# Side-chain substitutions in a minibinder against bacteriophage Gp15

Target, the bacteriophage Gp15 protein from Anaerosporobacter (possibly a single domain): MIGRLHKTLEVGGMELDIRTDYRDCLLILQVFDDAEMSIEEKYEAMLEIMYYDRELIKDEDAQEAVEKAIWFLNCGDRLEDSKKSLIRLYDWEQDEQIIFSAVNKVAGKEVRECDYVHFWTFISYFYEIGEGLFSTVMNIRSKKNKKKKLEKHEQEFFNENRSICELQKKYTVEQQGEIDFINSLYT

Starting minibinder, 66 residues: MREEVFKEVIEFLEERGIKLSEEEKEALYEAIKKSKMKNPRIAIRIYANAYRLRNYNPETLARLLR

Modelled complex:
């Protein structure tokens, strides 16, 4: 069968419509960054955002609904394990400009001006990001987290662009575990 | 009850440095009023995160609250 993009999930024997635009899915990911939410609150927000008709999901089917949503957010478990191990070095709010600059270069268009982009399509653009500003900032952040020395050009870039390179958010160990799950969706 | 959720959302956003215009407040109030969502704490968190992502497209918020 030629490839198709999922727009429903089966929960409790019913095909439920889901929100598949990348912006809605990014909202779910941002909710999981919210340090003021319990894990239970995060899963409930996931259900409210993912499913157009959240109220059709019975309590007994809630776990299945969560598992199916997670499956969708993992691009159908099609991600390689090596790509799932990346510690998140970016923030959607802080890094918006450099992320979309890189994504738009891959897509050949301004994806934020599109009325709709399926989440799996957006993620495929993100995986195809090559050399550029985003990758430079990620490499600098990775090396600084590992306490490795920067290359000369990286040090010069960092010195001139400190505010872009330094990630502003700090996460607790518990928060990092939740973030690591979501970051398994990106390399 | 719904009015209390609206006030809590506004206070939550303002405490975090997010100030809505009167037009945005009216849209948020109507969305909360029409919402099937039972837990106002979840609604507050969803709206706050949507706004910080600059993903506060009124159409998106309306869909979340139906």
């Amino acid at each position: 069968m030629i490839g198709r993009l999922h727009k429903t999930l089966e929960v409790g024997g019913m095909e439920l419509d889901i929100r598949t635009d990348y912006r809605d899915c990014l909202l779910i990911l941002q909710v999981f960054d919210d340090a003021e939410m319990s894990i239970e609150e995060k899963y409930e927000a996931m259900l409210e955002i993912m499913y157009y008709d959240r109220e059709l999901i019975k309590d007994e089917d809630a776990q299945e609904a969560v598992e199916k949503a997670i499956w969708f957010l993992n691009c159908g478990d099609r991600l390689e394990d090596s790509k799932k191990s990346l510690i998140r070095l970016y923030d959607w709010e802080q890094d918006e400009q450099i992320i979309f600059s890189a994504v738009n270069k891959v897509a050949g268009k301004e994806v934020r001006e599109c009325d709709y982009v399926h989440f799996w399509t957006f993620i495929s653009y993100f995986y195809e990001i090559g050399e550029g500003l985003f990758s430079t900032v990620m490499n600098i952040r990775s090396k600084k987290n590992k306490k490795k020395k920067l290359e000369k050009h990286e040090q010069e870039f960092f010195n001139e662009n400190r505010s872009i390179c330094e990630l502003q958010k700090k996460y607790t160990v518990e928060q990092q575990g939740e973030i690591d799950f979501i970051n398994s969706l990106y390399t | 009850m719904r009015e209390e959720v609206f006030k809590e959302v506004i206070e939550f956003l303002e405490e975090r440095g997010i100030k809505l215009s009167e037009e945005e407040k009216e849209a948020l109030y109507e969305a909360i009023k029409k919402s099937k969502m039972k837990n106002p704490r979840i609604a507050i968190r969803i709206y706050a995160n949507a706004y910080r992502l600059r993903n506060y497209n009124p159409e998106t918020l309306a869909r979340l609250l139906r």

The site was largely helical, with a hydrophobic patch around the target's Leu26, Leu27, Ala45 and Ile49, bordered by acidic residues such as Asp34, Glu36, Glu41 and Glu93. The binder's third helix lay across it and supplied most of the starting contacts.

All structures and outcomes here are computed predictions, and none comes from an assay. Each variant was built on and compared with the template, meaning the best design up to that point.

## Variant 1: M37L, N49F, L53I, R54E

This variant ranked far lower than the starting design, and no binding pose could be predicted with confidence. The binder's Asn49 had hydrogen-bonded to target Asp34, which phenylalanine cannot do, while its Leu53 had rested on target Leu26, Leu27 and Trp92. Disturbing either may have mattered, but their effects could not be separated from those of the other substitutions.

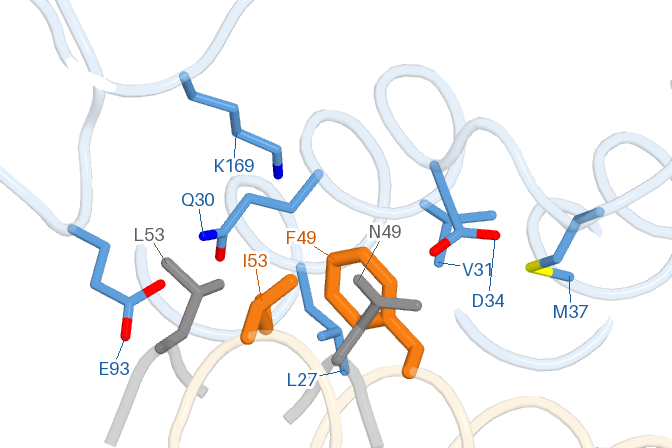
N49F and L53I near target Leu27, Gln30 and Asp34, with old side chains in gray, new ones in orange and target residues in blue. The close-ups each come from a single predicted structure, whose polar contacts are dashed; the text counts only contacts that most of the models share.

## Variant 2: R45K, N55L, T60Q

These substitutions ranked far higher and became the template. In the binder's loop after helix 3, Asn55 had touched only target Arg23. Leucine also reached target Phe100 and Arg112 and made a backbone hydrogen bond to Arg23, suggesting that a nonpolar side chain suited the aromatic ring and arginine stems there.

The binder's Lys45 formed a salt bridge with target Glu41, while its Gln60 made no lasting contact. The pose also shifted, bringing binder Tyr56 against target Arg23, so no single substitution could take the credit.

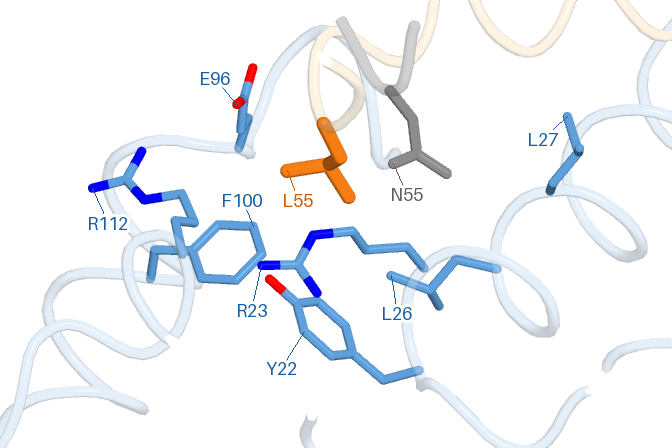
N55L among target Arg23, Phe100 and Arg112.

## Variant 3: I46D, R52N, R66Q

The result ranked far lower, without a reliable pose. Binder Ile46 had lain against target Ala45 and Ile49, where burying an aspartate would probably be costly. The other substitutions removed the charges with which binder Arg52 and Arg66 had paired with target Glu93 and Glu55, respectively.

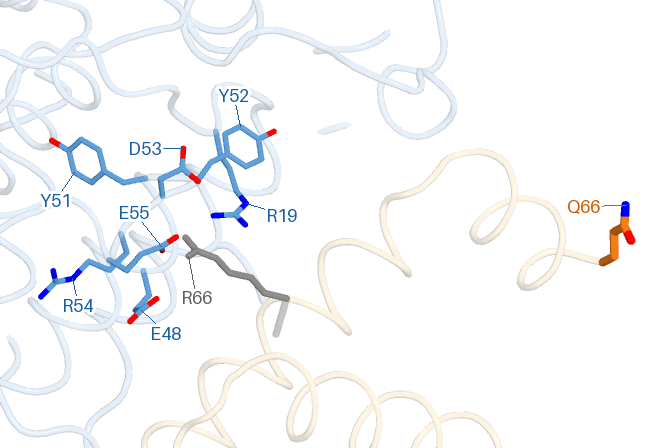
R66Q near target Arg19, Tyr52 and Glu55, with the variant laid onto the earlier design's pose.

## Variant 4: A50N, L64Y

This pair ranked far below the template and gave no trustworthy pose. Binder Ala50 and Leu64 had both leaned on target Leu27. Larger, more polar replacements may have crowded that hydrophobic contact.

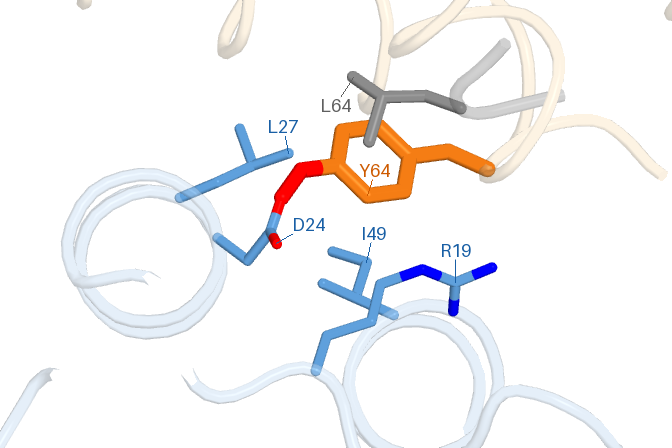
L64Y beside target Arg19, Asp24 and Leu27.

## Variant 5: L13T, R16N, M37V, N49H

Ranking higher, this variant took over as the template. Binder His49 kept asparagine's contacts with target Gln30 and Val31 and its hydrogen bond to Asp34, consistent with a ring that offers both surface and a donor. Binder Val37 met target Glu48 as methionine had, and Thr13 stayed off the interface.

R16N gave up salt bridges to target Asp34 and Glu36. Meanwhile, binder Arg41 replaced Lys45 as the partner of target Glu41 and bonded to the Glu36 backbone. These trades did not reveal which substitution helped.

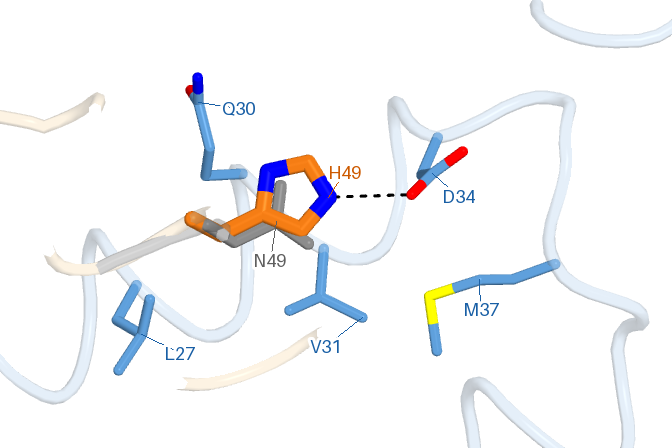
N49H next to target Gln30, Val31 and Asp34.

## Variant 6: V37A, K38H, L53F, L55P

The combination ranked far lower. Binder Pro55 held on to target Arg23 but lost leucine's reach to Trp92, Phe100 and Arg112, and binder Phe53 traded target Leu27 and Trp92 for Gln30. In the loop before helix 3, Ala37 only grazed target Glu48, although His38 gained a backbone hydrogen bond to it. Binder Arg41 also lost its partners, so the damage appeared to span the interface.

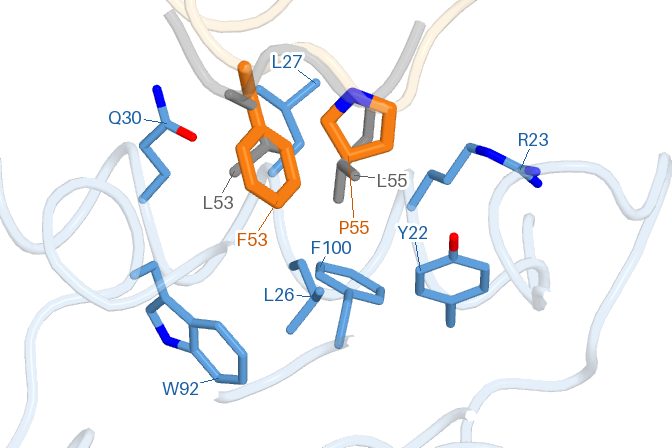
L55P and L53F near target Arg23, Leu26, Trp92 and Phe100.

## Variant 7: R41K, L53F, Q60N, L64R

Here the design ranked far lower. Binder Lys41 kept none of arginine's steady contacts, Phe53 left target Leu26 and Leu27, and Asn60 sat clear of the target. Binder Arg64 found salt bridges with target Asp21 and Asp24 but came near the like-charged Arg23. With binder Leu55 also losing its bond to Arg23 and its contact with Phe100, the new charge pairs apparently could not compensate.

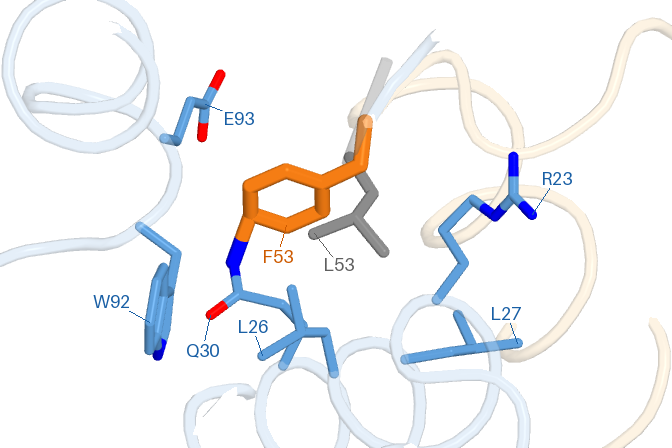
L53F amid target Leu26, Leu27, Gln30, Trp92 and Glu93.

## Variant 8: A50L, Q60K

These substitutions ranked far lower, leaving the pose uncertain. Binder Ala50 had sat against target Leu27, and since both asparagine and leucine appeared in unsuccessful variants, limited room was a plausible explanation. Lys60 might also have been repelled by target Arg23, which glutamine had brushed.

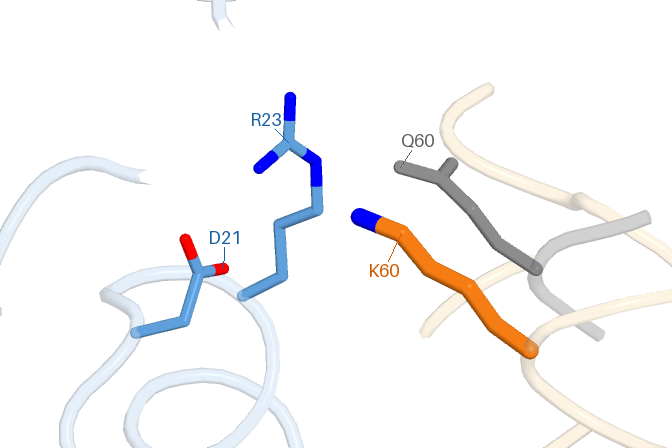
Q60K near target Asp21 and Arg23, with the variant laid onto the earlier design's pose.

## Variant 9: Y51L, L65G

The pair ranked higher and was carried forward as the template. Binder position 51 made no steady target contact with either side chain, and Gly65 gave up most of leucine's contact with target Arg19. Nearby, however, binder Gln60 settled against target Arg23, Leu64 regained Leu27, and Arg66 made a backbone hydrogen bond to Arg19. A more flexible tail may have allowed this, though glycine was not tested alone.

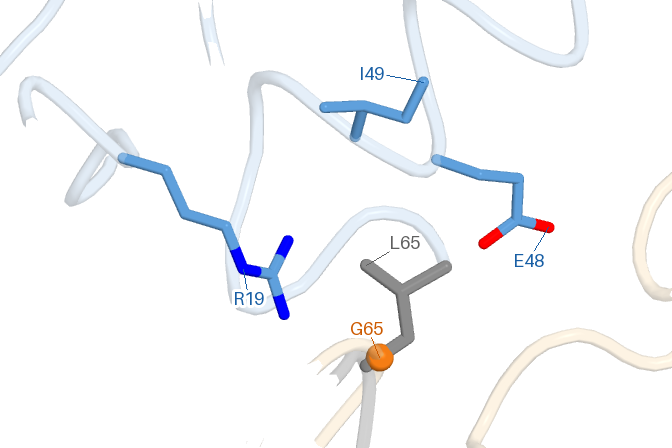
L65G near target Arg19, Glu48 and Ile49.

## Variant 10: V37H, R41N, Y56I

This set ranked far lower. Binder Tyr56 had lain along target Arg23 and hydrogen-bonded to Asp24 and to the backbone of both, whereas isoleucine merely skimmed Leu27. The short, neutral Asn41 lost arginine's hold on target Glu36 and Glu41. A new hydrogen bond from binder His37 to target Glu48 seemingly fell short of replacing these anchors.

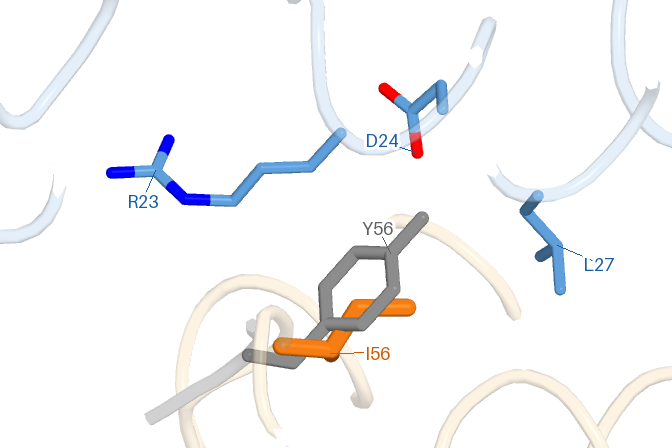
Y56I beside target Arg23, Asp24 and Leu27.

## Variant 11: R52K, Y56F, Q60E

The variant ranked lower. Binder Lys52 preserved the salt bridge to target Glu93, and Glu60 added one to Arg23. Phe56 still lay against target Arg23 but made none of tyrosine's hydrogen bonds, and binder Leu55 lost its backbone bond there. The missing hydroxyl was therefore a reasonable suspect.

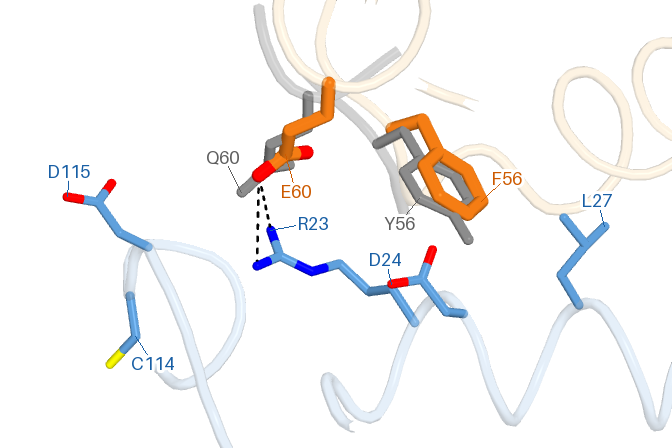
Y56F and Q60E around target Arg23, Asp24 and Leu27.

## Variant 12: R41K, L53F

These substitutions ranked about level with the template, which was retained. This time binder Lys41 kept the salt bridge to target Glu41, losing only the bond to the Glu36 backbone. Binder Phe53 stayed on target Leu26 and exchanged Leu27 for Trp92. Both looked tolerable here, so the drops in variants 6 and 7 probably depended on the accompanying substitutions or the earlier template.

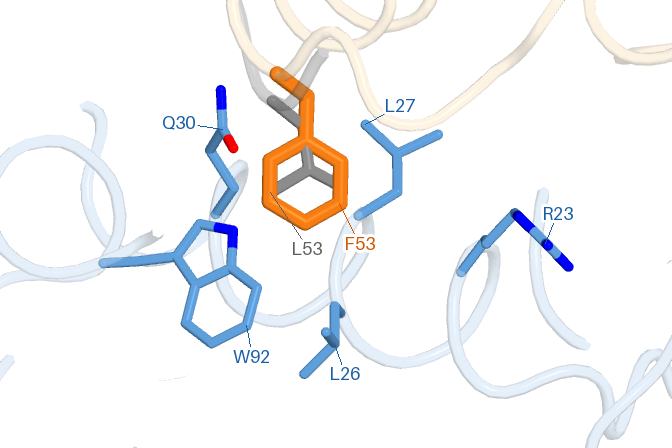
L53F among target Leu26, Leu27 and Trp92.

## Variant 13: I46H, L53K, L55H, R66K

The design ranked far lower, and its pose could not be placed reliably. Binder Ile46, Leu53 and Leu55 had covered nonpolar target surface at Ala45 and Ile49, Leu26 and Leu27, and Phe100, respectively. Making them all polar likely undermined the interface more than the conservative change at the binder's C-terminus did.

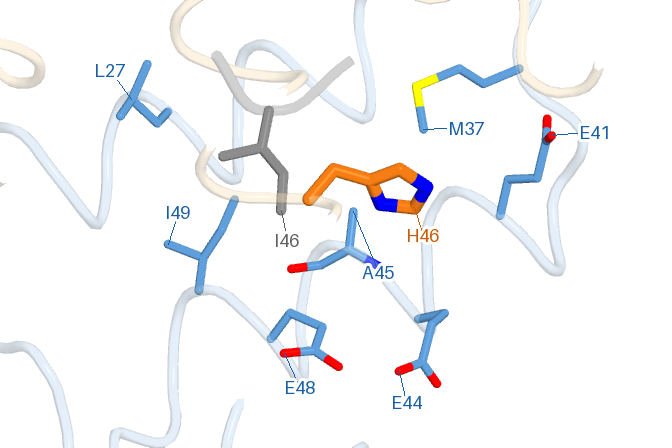
I46H near target Glu41, Ala45 and Ile49.

## Variant 14: R2K, K45R, Y56L, R63E

Together these ranked far lower. Binder Lys45 had bridged target Asp34 and Glu36, but arginine paired only with Asp34. Binder Leu56 touched target Arg23 without tyrosine's hydrogen bonds, and Glu63 gave up a salt bridge to target Asp115 while gaining a backbone bond to Arg19. Position 2 stayed off the interface, so the lost polar contacts were the likelier cause.

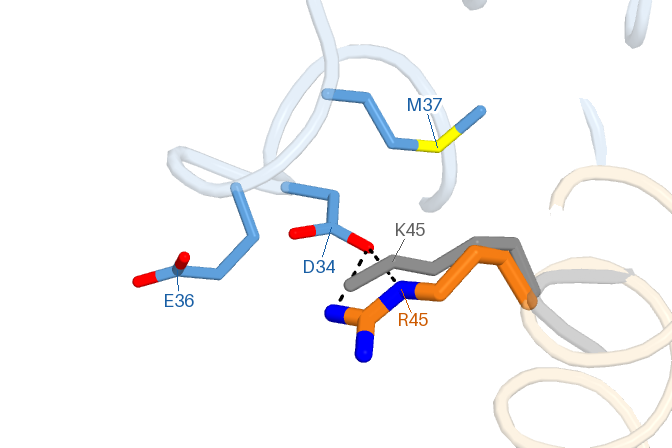
K45R beside target Asp34, Glu36 and Met37.

## Variant 15: K36Y, K45Y, L53F, R66F

This aromatic set ranked far below the template. Binder Tyr36 lost lysine's salt bridges to target Asp53 and Glu55, and Tyr45 lost those to Asp34 and Glu36. Binder Phe53 touched only target Trp92, while Phe66 spread over Arg19, Leu27 and Ile49. The added packing apparently could not replace charge pairing along the acidic rim.

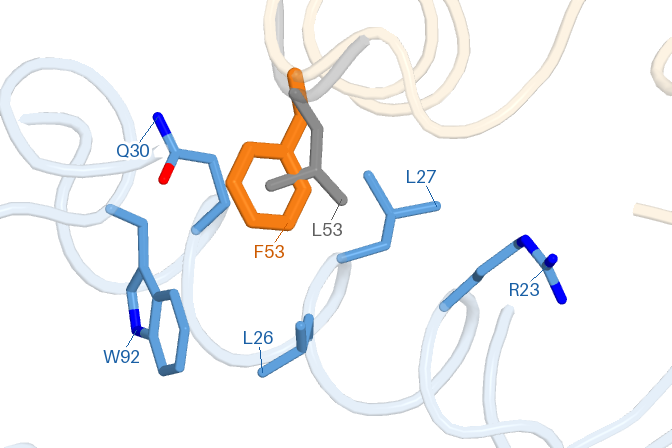
L53F near target Leu26, Leu27 and Trp92.

## Variant 16: R41N, H49S, L53I

With these substitutions the design ranked far lower and had no dependable pose. Binder Asn41 lacked the charge to pair with target Glu41, and Ser49 was probably too small to span target Gln30, Val31 and Asp34. Branched Ile53 may have fitted target Leu26 and Leu27 poorly, but it was never tested alone.

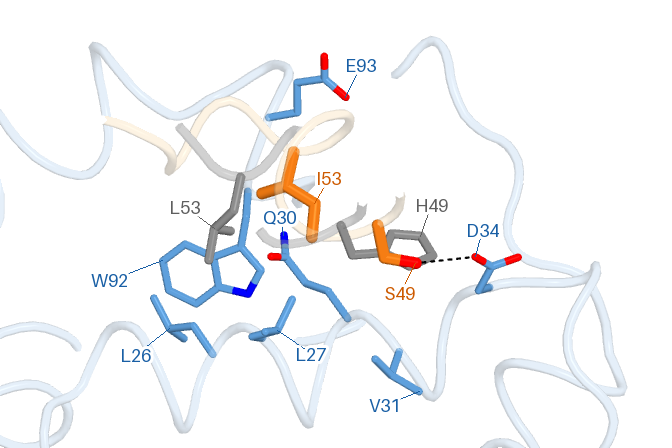
L53I and H49S near target Leu26, Leu27, Gln30 and Asp34.

## What the predictions favored

The best design was variant 9, which also carried the substitutions of variants 2 and 5. It ranked far higher than the start and had a confidently predicted interface.

Final sequence: MREEVFKEVIEFTEENGIKLSEEEKEALYEAIKKSKVKNPRIAIKIYAHALRLRLYNPEQLARLGR

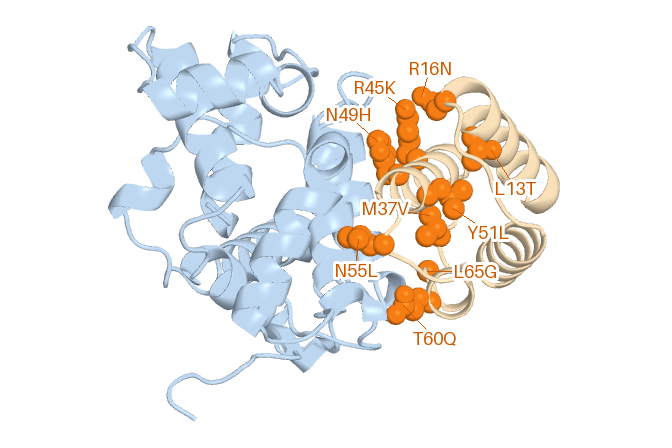
The final complex, with the target in pale blue, the binder in pale orange and side chains that differ from the start as orange spheres.

The predictions favored a nonpolar center on the binder: Ile42 and Ile46 at target Ala45, a small Ala50 against Leu27, leucine or sometimes phenylalanine at position 53 over Leu26, and Leu55 reaching Phe100. Binder His49 and Tyr56 combined packing with hydrogen bonds to target Asp34 and Asp24, respectively. Around them, positive charges at binder positions 36, 41, 45, 52 and 63 matched the acidic rim.

Most of this evidence came from grouped substitutions. Within that limit, the predictions argued against enlarging binder Ala50, putting polar side chains into the center, removing the Tyr56 hydroxyl, or stripping the positive charges that faced the target's carboxylates.